The target is bacterial endonuclease III, a DNA repair enzyme that removes oxidized pyrimidines. Its modelled binding site is broad and mostly helical, mixing hydrophobic and charged residues.

Target sequence: MKAERAWSIPYRIKSIIGSFDIDDLASVSLDSYKEIFNNNTLHRFNDTMASVFYEAVHDIKAKYNGDASRIWSNNSSSAKVAYDFLQFKGSGKKIATMAANILARQFKVPFSDYYSIDISPDVHILRVMRRTGLVSYDADLDSVIYRARELNPEFPGIIDFSCWEIGRTWCRPNHSNCEECIICNDCKKIL

The starting design is a 65-residue minibinder with an N-terminal loop and two helices: DIENLKIDFEKIDHDSPEAFKFYSFLMLKPKDMTEEEFKKLIKKIYKDNFIDLIRIIRRVFYGEN

A model of the two together, with the target as the first chain:
């Protein structure tokens, strides 16, 4: 699923239900959410994601007084934000770190620090970091975590999304489109 | 082949329950933005992500600050 489509799904739910008030959303049964998802083809996995949305609504109502922004209150430490995300069912370090990173970088939420937002390594990031020379050719995923801390200790994950996007768009596994790559002029091109 | 031998880690899988839950949380608050505002914000921020990477590369390999 493209990222832009995935981001739109909560807005589609709001349009279908006519409200995003937490009490209105919580009054809708799980079976009704499943019907809404299936009838509108909201997701590839309609029944599962209907259950996820239902659980998210009830978690926020019960744990955060109906306001999810309490997870990332202004001036929270990055460690606190990551810790709070880890308390949700199915959340591991990878998604908790990514959530904090998105809030800090993409939504400009002011944290008191960014020290605990590690890079969340994957095959795209590893490939890009190897090919740019930022890690050794034989570096592993754990090496990526510690190198990112060394490179930018105040916000280790700051290069996370850029390395990932480069890897999936230009710096591909079987060929690299260096001519169009946004970092072409600065990359060491260790191919 | 490095890609074939090593790595079973996924980035954000936008199809995943965890990603969808997080995107739902961005809307489960008293004050939200329109879909147009959200999409504009996301697209604008991606350029800044590359600037930070370029600055780090230049610092590491070319002695720039």
């Amino acid at each position: 699923m493209k990222a832009e489509r995935a981001w739109s799904i909560p807005y589609r739910i709001k349009s279908i239900i006519g409200s995003f008030d937490i009490d209105d959303l919580a009054s809708v049964s799980l079976d009704s959410y499943k019907e809404i998802f299936n009838n509108n083809t909201l997701h590839r996995f309609n029944d599962t994601m209907a259950s996820v949305f239902y659980e998210a609504v009830h978690d926020i109502k019960a744990k955060y007084n109906g306001d999810a922004s309490r997870i990332w209150s202004n001036n929270s430490s990055s460690a606190k934000v990551a810790y709070d995300f880890l308390q949700f069912k199915g959340s591991g370090k990878k998604i908790a770190t990514m959530a904090a990173n998105i809030l800090a970088r993409q939504f400009k939420v002011p944290f008191s620090d960014y020290y605990s937002i590690d890079i969340s390594p994957d095959v795209h990031i590893l490939r890009v970091m190897r090919r740019t020379g930022l890690v050794s050719y034989d570096a592993d995923l754990d090496s990526v975590i510690y190198r990112a801390r060394e490179l930018n200790p105040e916000f280790p994950g700051i290069i996370d999304f850029s390395c990932w996007e480069i890897g999936r768009t230009w710096c591909r596994p079987n060929h690299s489109n260096c001519e169009e790559c946004i970092i072409c002029n600065d990359c060491k091109k260790i191919l | 082949d490095i890609e074939n031998l090593k790595i079973d880690f996924e980035k954000i899988d936008h199809d995943s329950p965890e990603a969808f839950k997080f995107y739902s949380f961005l809307m489960l608050k008293p004050k939200d933005m329109t879909e147009e505002e959200f999409k504009k914000l996301i697209k604008k921020i991606y350029k800044d992500n590359f600037i930070d990477l370029i600055r780090i590369i230049r610092r590491v390999f070319y002695g720039e600050n």

All structures and binding outcomes here are computed, not measured.

## Mutant 1: Met33 to Leu

Met33 to Leu gives a predicted gain in affinity. Both residues, in the loop between the helices, make a backbone hydrogen bond to target Tyr11, but leucine also packs against target Phe107. This added hydrophobic contact may explain the gain, and the substitution is kept.

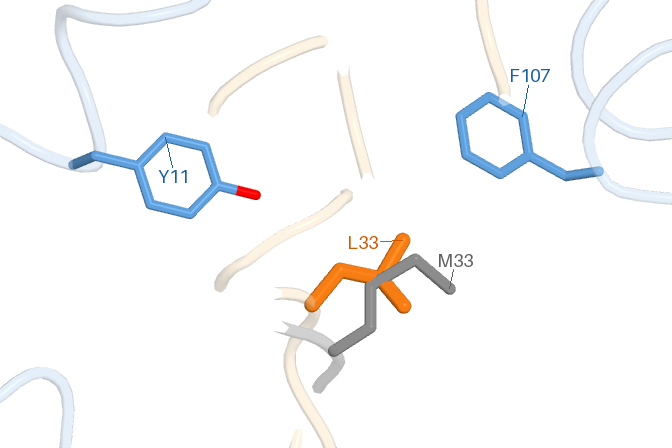
Met33 to Leu, with the old side chain gray, the new one orange, and target Tyr11 and Phe107 blue. Here and below, any dashes link polar atoms that lie close in one sampled model; the description keeps to bonds found in a majority of the models.

## Mutant 2: Glu18 to Asp, Leu41 to Phe

Glu18 to Asp with Leu41 to Phe is expected to bind more loosely than the running best. In helix 1, the shorter aspartate keeps target Ile95 but loses Gly90 and Ser91. In helix 2, phenylalanine adds target Gln106 to the Phe107 contact. Either substitution could be responsible, and both are dropped.

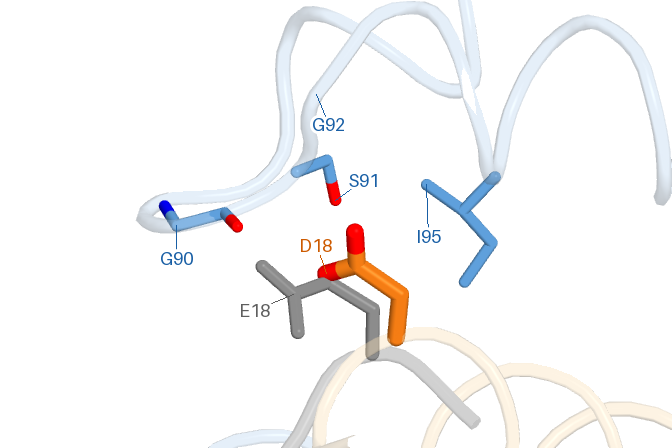
Glu18 to Asp beside target Gly90, Ser91, Gly92 and Ile95.

## Mutant 3: Lys43 to Leu, Asp52 to Tyr

For Lys43 to Leu with Asp52 to Tyr, the computed verdict is detrimental. These helix 2 positions still touch target Trp7 and Ile158, respectively, but forfeit salt bridges to target Glu4 and Arg105. Packing apparently cannot replace the paired charges.

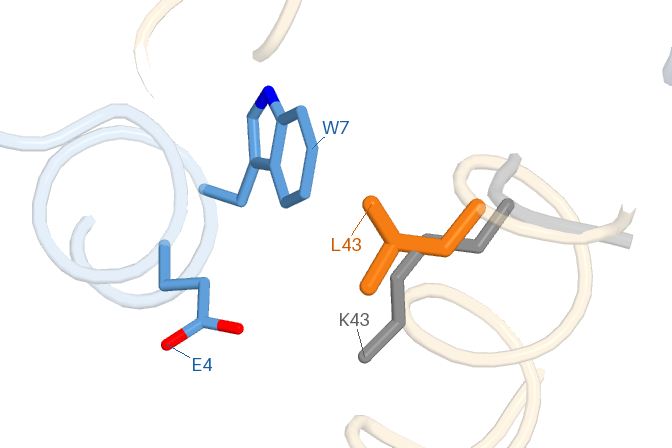
Lys43 to Leu beside target Glu4 and Trp7.

## Mutant 4: Pro30 to Phe

Pro30 to Phe is modelled as a better binder. This connecting-loop position leaves target Asp67 for Phe107, plausibly gaining from the meeting of two aromatic rings. Phe30 joins Leu33 in the running best.

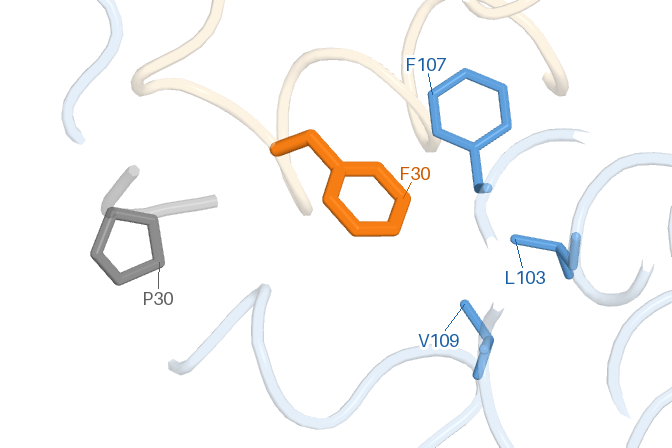
Pro30 to Phe near target Leu103, Phe107 and Val109, with the old binder laid onto the new pose.

## Mutant 5: His14 to Phe

His14 to Phe brings a predicted loss in affinity. In the N-terminal loop, phenylalanine retains target Ala3 and Ala6, adding packing on Met1 and a backbone hydrogen bond to His43. These local gains do not explain the loss, though binder Phe20 and Met27 give up some packing elsewhere.

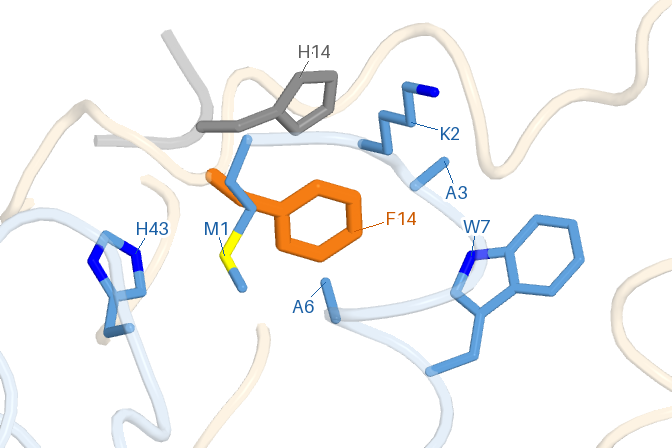
His14 to Phe among target Met1, Ala3, Ala6 and His43.

## Mutant 6: Leu53 to Ala

Leu53 to Ala is expected to make a far looser binder. From helix 2, leucine nestles against target Ile159, Ser162, Cys163 and Ile183, whereas alanine only grazes Ile159 and Ser162. A methyl group probably leaves this largely hydrophobic patch unfilled.

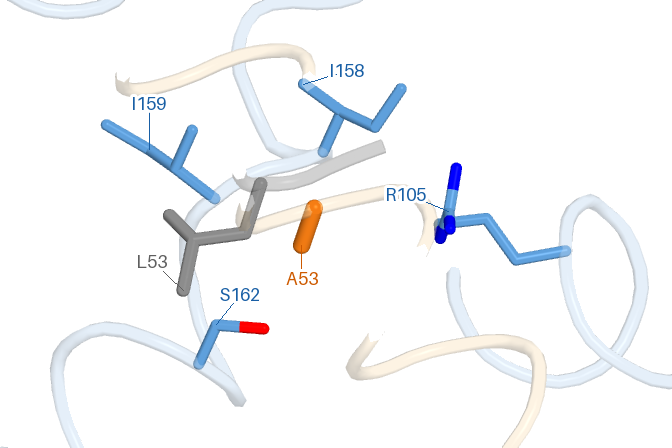
Leu53 to Ala near target Arg105, Ile158, Ile159 and Ser162, with the old binder superimposed.

## Mutant 7: Lys11 to Phe

Lys11 to Phe is computed to be strongly detrimental. The loop lysine lies against target Met98, Phe161 and Trp164, hydrogen-bonds to the Ser120 backbone and forms a salt bridge with Asp160. Phenylalanine merely brushes target Lys94 and Asp122, suggesting that this position needs a flexible chain with a charged tip.

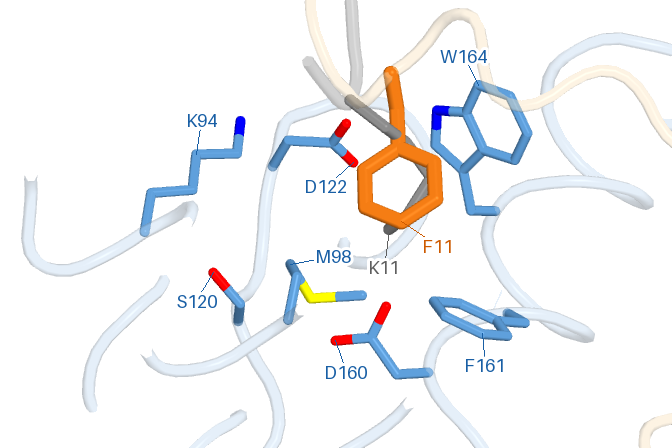
Lys11 to Phe among target Lys94, Met98, Ser120, Asp122, Asp160, Phe161 and Trp164.

## Mutant 8: Phe50 to His

Phe50 to His is modelled as a worse binder. In helix 2, histidine preserves packing with target Ser162, Glu165, Ile166 and Ile182 and adds hydrogen bonds to Ser162 and Glu165. Those bonds may not repay the cost of burying a more polar ring beside isoleucines.

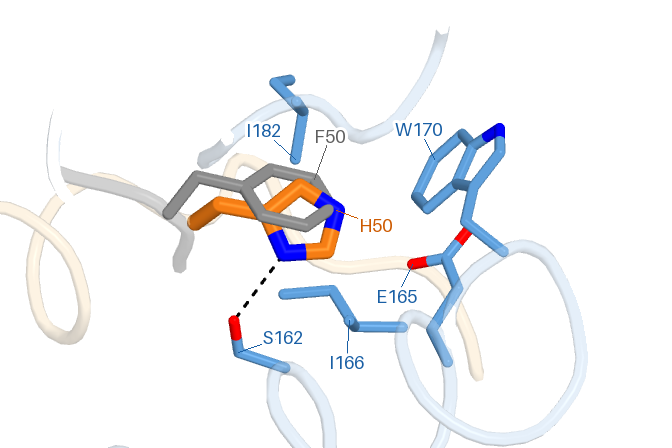
Phe50 to His beside target Ser162, Glu165, Ile166, Trp170 and Ile182.

## Mutant 9: Ile2 to Phe

Ile2 to Phe leaves predicted affinity about the same. Near the binder's N terminus, contact with target Arg127 gives way to contact with Ile182, apparently an even trade. The running best keeps isoleucine.

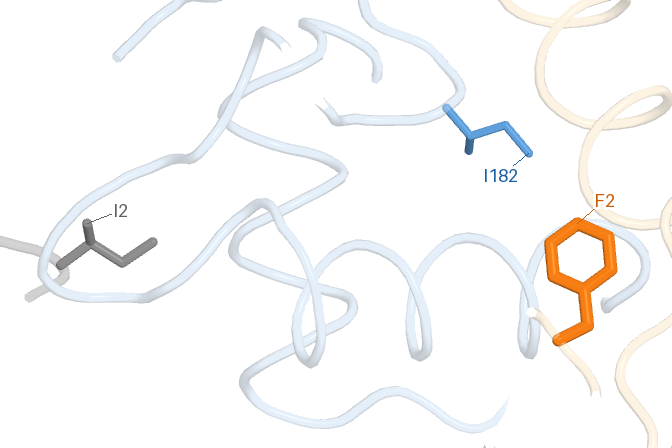
Ile2 to Phe near target Ile182, with the old binder superimposed.

## Mutant 10: Asp48 to Asn

Asp48 to Asn is expected to loosen binding. The helix 2 aspartate only skims target Arg105 and Lys108, while asparagine packs against target Phe161 and hydrogen-bonds to its backbone and to Glu165. Losing a negative charge near basic residues may outweigh the new bonds.

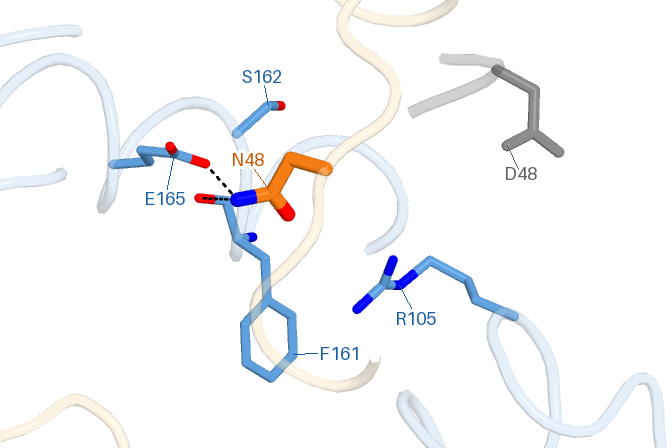
Asp48 to Asn near target Arg105, Phe161, Ser162 and Glu165, with the old binder superimposed.

## Mutant 11: Tyr23 to Arg, Lys39 to Glu

For Tyr23 to Arg with Lys39 to Glu, the computed verdict is strongly detrimental. In helix 1, arginine retains tyrosine's contacts with target Ala6 and Trp7. In helix 2, lysine engages target Glu4, Trp7 and Ser8, including a salt bridge to Glu4, whereas glutamate finds no stable partner. Charge repulsion is a plausible cause, although arginine may also contribute.

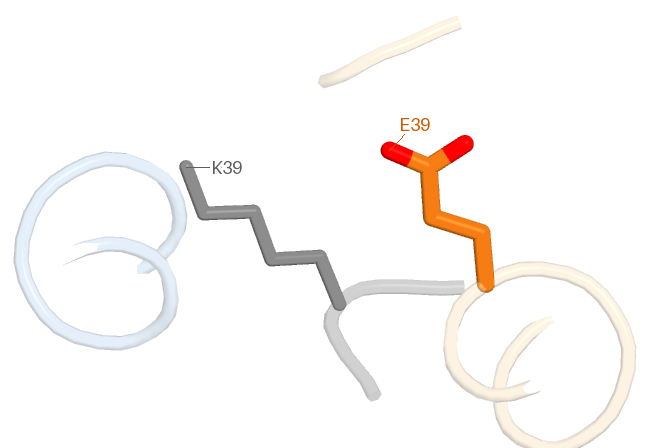
Lys39 to Glu with the old binder superimposed and no target residue close enough to draw.

## Mutant 12: Lys44 to Ala

Lys44 to Ala is modelled as a worse binder. Either residue at this helix 2 position makes only glancing contact with target Gln106, so the local contacts leave the result unexplained.

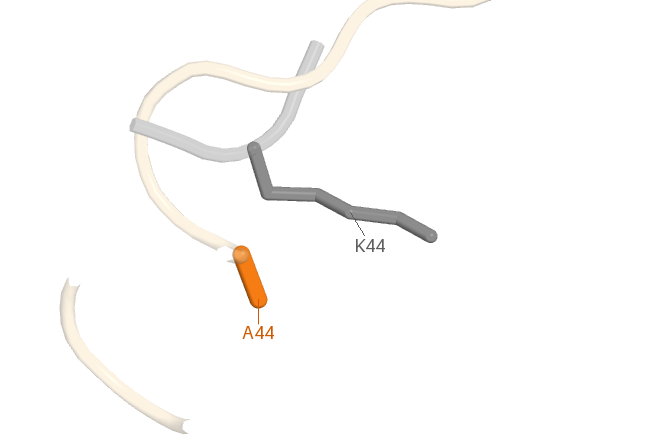
Lys44 to Ala, with no target residue near enough to show.

## Mutant 13: Asn49 to Thr

Asn49 to Thr produces essentially no change in predicted affinity. In helix 2, threonine trades a hydrogen bond to target Arg105 for packing on Phe161 and Ser162 and another hydrogen bond to Ser162. The pose shifts, and binder Lys11 loses its salt bridge to target Asp160. Gains and losses may cancel, and the substitution is not kept.

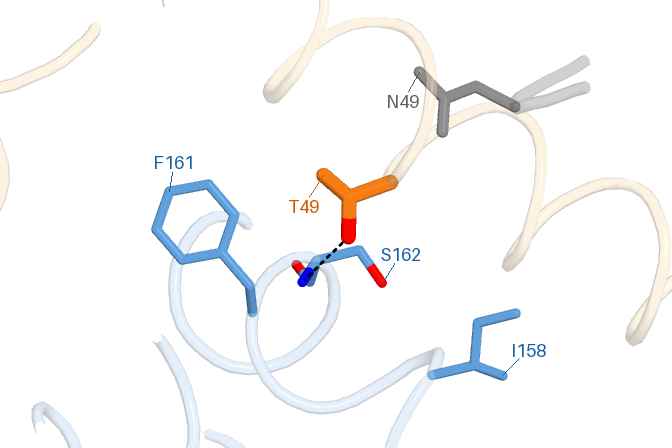
Asn49 to Thr near target Ile158, Phe161 and Ser162, with the old binder superimposed.

## Mutant 14: Phe38 to Met, Ile42 to Lys

Phe38 to Met with Ile42 to Lys is expected to bind far more loosely. Both helix 2 positions still touch target Trp7, but methionine loses Tyr11, and lysine loses Phe107 and a backbone hydrogen bond to Gln106. Removing a ring and introducing a charge may each suit this aromatic patch poorly.

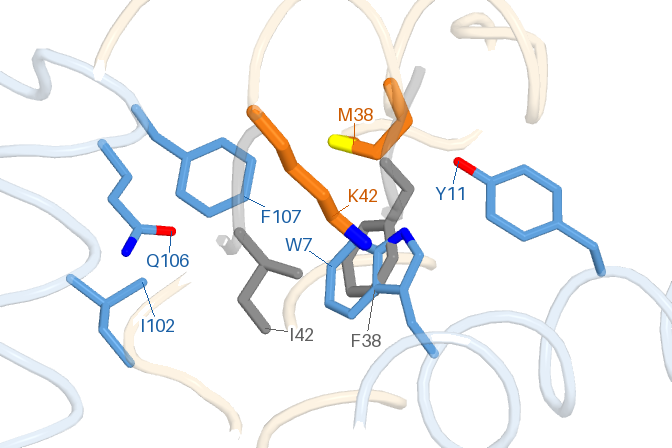
Phe38 to Met and Ile42 to Lys among target Trp7, Tyr11, Ile102, Gln106 and Phe107.

## Mutant 15: Ser24 to Met, Asn49 to Ala

Ser24 to Met with Asn49 to Ala is computed to be beneficial. In helix 1, serine touches only target Phe53, while methionine also reaches the hydrophobic Ile9, Pro10 and Ile13. Alanine exchanges the hydrogen bond to target Arg105 for packing on Phe161 and Ser162, and the pose shifts. Threonine makes a similar exchange without benefit, which hints that methionine matters, but neither substitution is tested alone. Both are carried forward.

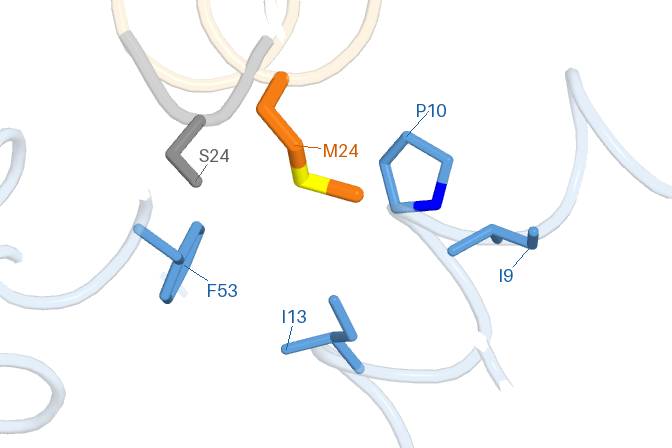
Ser24 to Met among target Ile9, Pro10, Ile13 and Phe53.

## Mutant 16: Val60 to Trp

Val60 to Trp is modelled as a roughly neutral change. Near the end of helix 2, valine scarcely reaches target Leu134 and Leu151, while tryptophan rests on both and on Arg147 and Glu150. The wider contact brings no evident benefit, and valine stays.

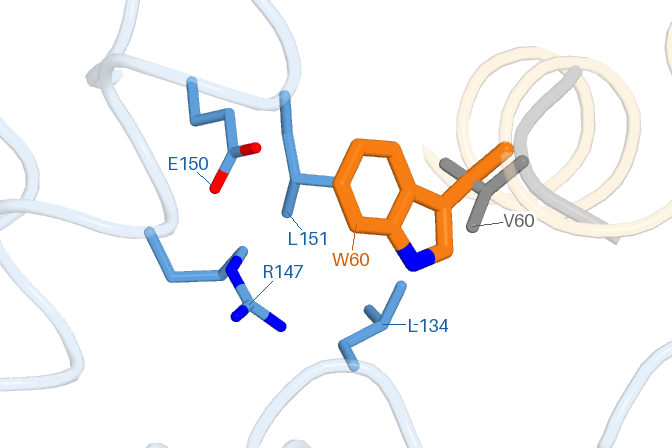
Val60 to Trp beside target Leu134, Arg147, Glu150 and Leu151.

## Mutant 17: Tyr23 to Trp

Tyr23 to Trp gives a predicted loss in affinity. The larger ring in helix 1 still meets target Trp7 but loses the hydrogen bond to it and the packing on Ala6. Tyrosine's size and hydroxyl group probably fit better here.

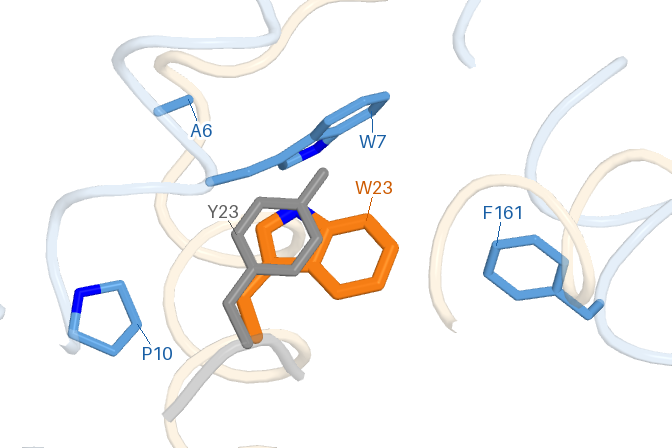
Tyr23 to Trp beside target Ala6, Trp7, Pro10 and Phe161.

## Mutant 18: Asp13 to Ser, Leu26 to Val

Asp13 to Ser with Leu26 to Val is expected to bind more loosely than the running best. The loop serine gains a hydrogen bond to the target Met1 backbone but gives up the salt bridge to Arg44. In helix 1, the shorter valine no longer reaches target Ile102. Either loss could matter, and neither substitution is kept.

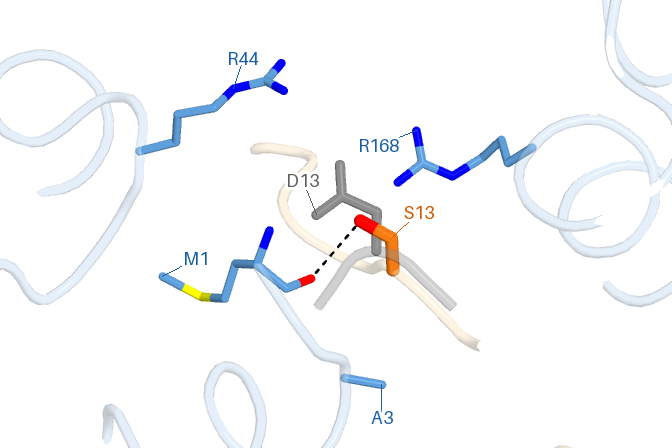
Asp13 to Ser beside target Met1, Ala3, Arg44 and Arg168.

## The overall best design

The best design carries Ser24 to Met, Pro30 to Phe, Met33 to Leu and Asn49 to Ala. It is predicted to bind far better than the start, with a confidently modelled interface.

Final sequence: DIENLKIDFEKIDHDSPEAFKFYMFLMLKFKDLTEEEFKKLIKKIYKDAFIDLIRIIRRVFYGEN

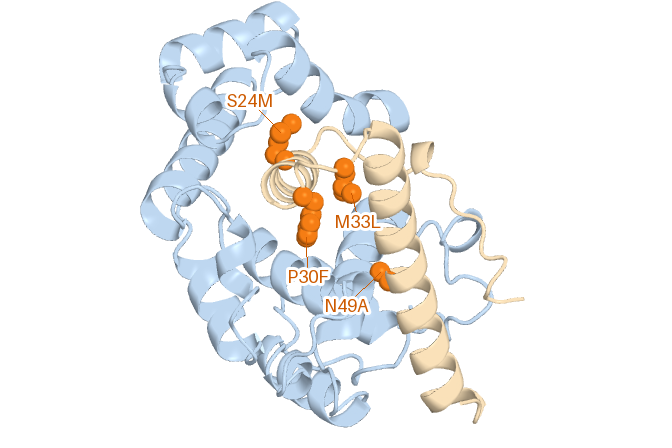
The final complex, with the target pale blue, the binder pale orange and the substituted side chains as orange spheres.

## What this target wants

The predictions favor substantial hydrophobic side chains along both helices and their connecting loop. Binder Met24 covers target Ile9, Pro10, Ile13 and Phe53, while binder Phe30 meets target Trp72, Leu103 and Phe107. Binder Tyr23, Phe38 and Ile42 gather around target Trp7, and binder Phe50 and Leu53 occupy the patch around target Ser162, Ile182 and Ile183. Leucine is preferred to methionine at binder position 33.

They also favor complementary charges: binder Lys39 and Lys43 against target Glu4, binder Asp48 and Asp52 against target Arg105, and binder Asp13 against target Arg44. Binder Lys11 pairs with target Glu180 in the final pose. Several of these preferences rest on paired substitutions and are less certain.

The changes to avoid, by these predictions, are removing or reversing those charges, shrinking well-packed hydrophobic residues and making them polar. Extra bulk near the binder's ends brings no predicted advantage.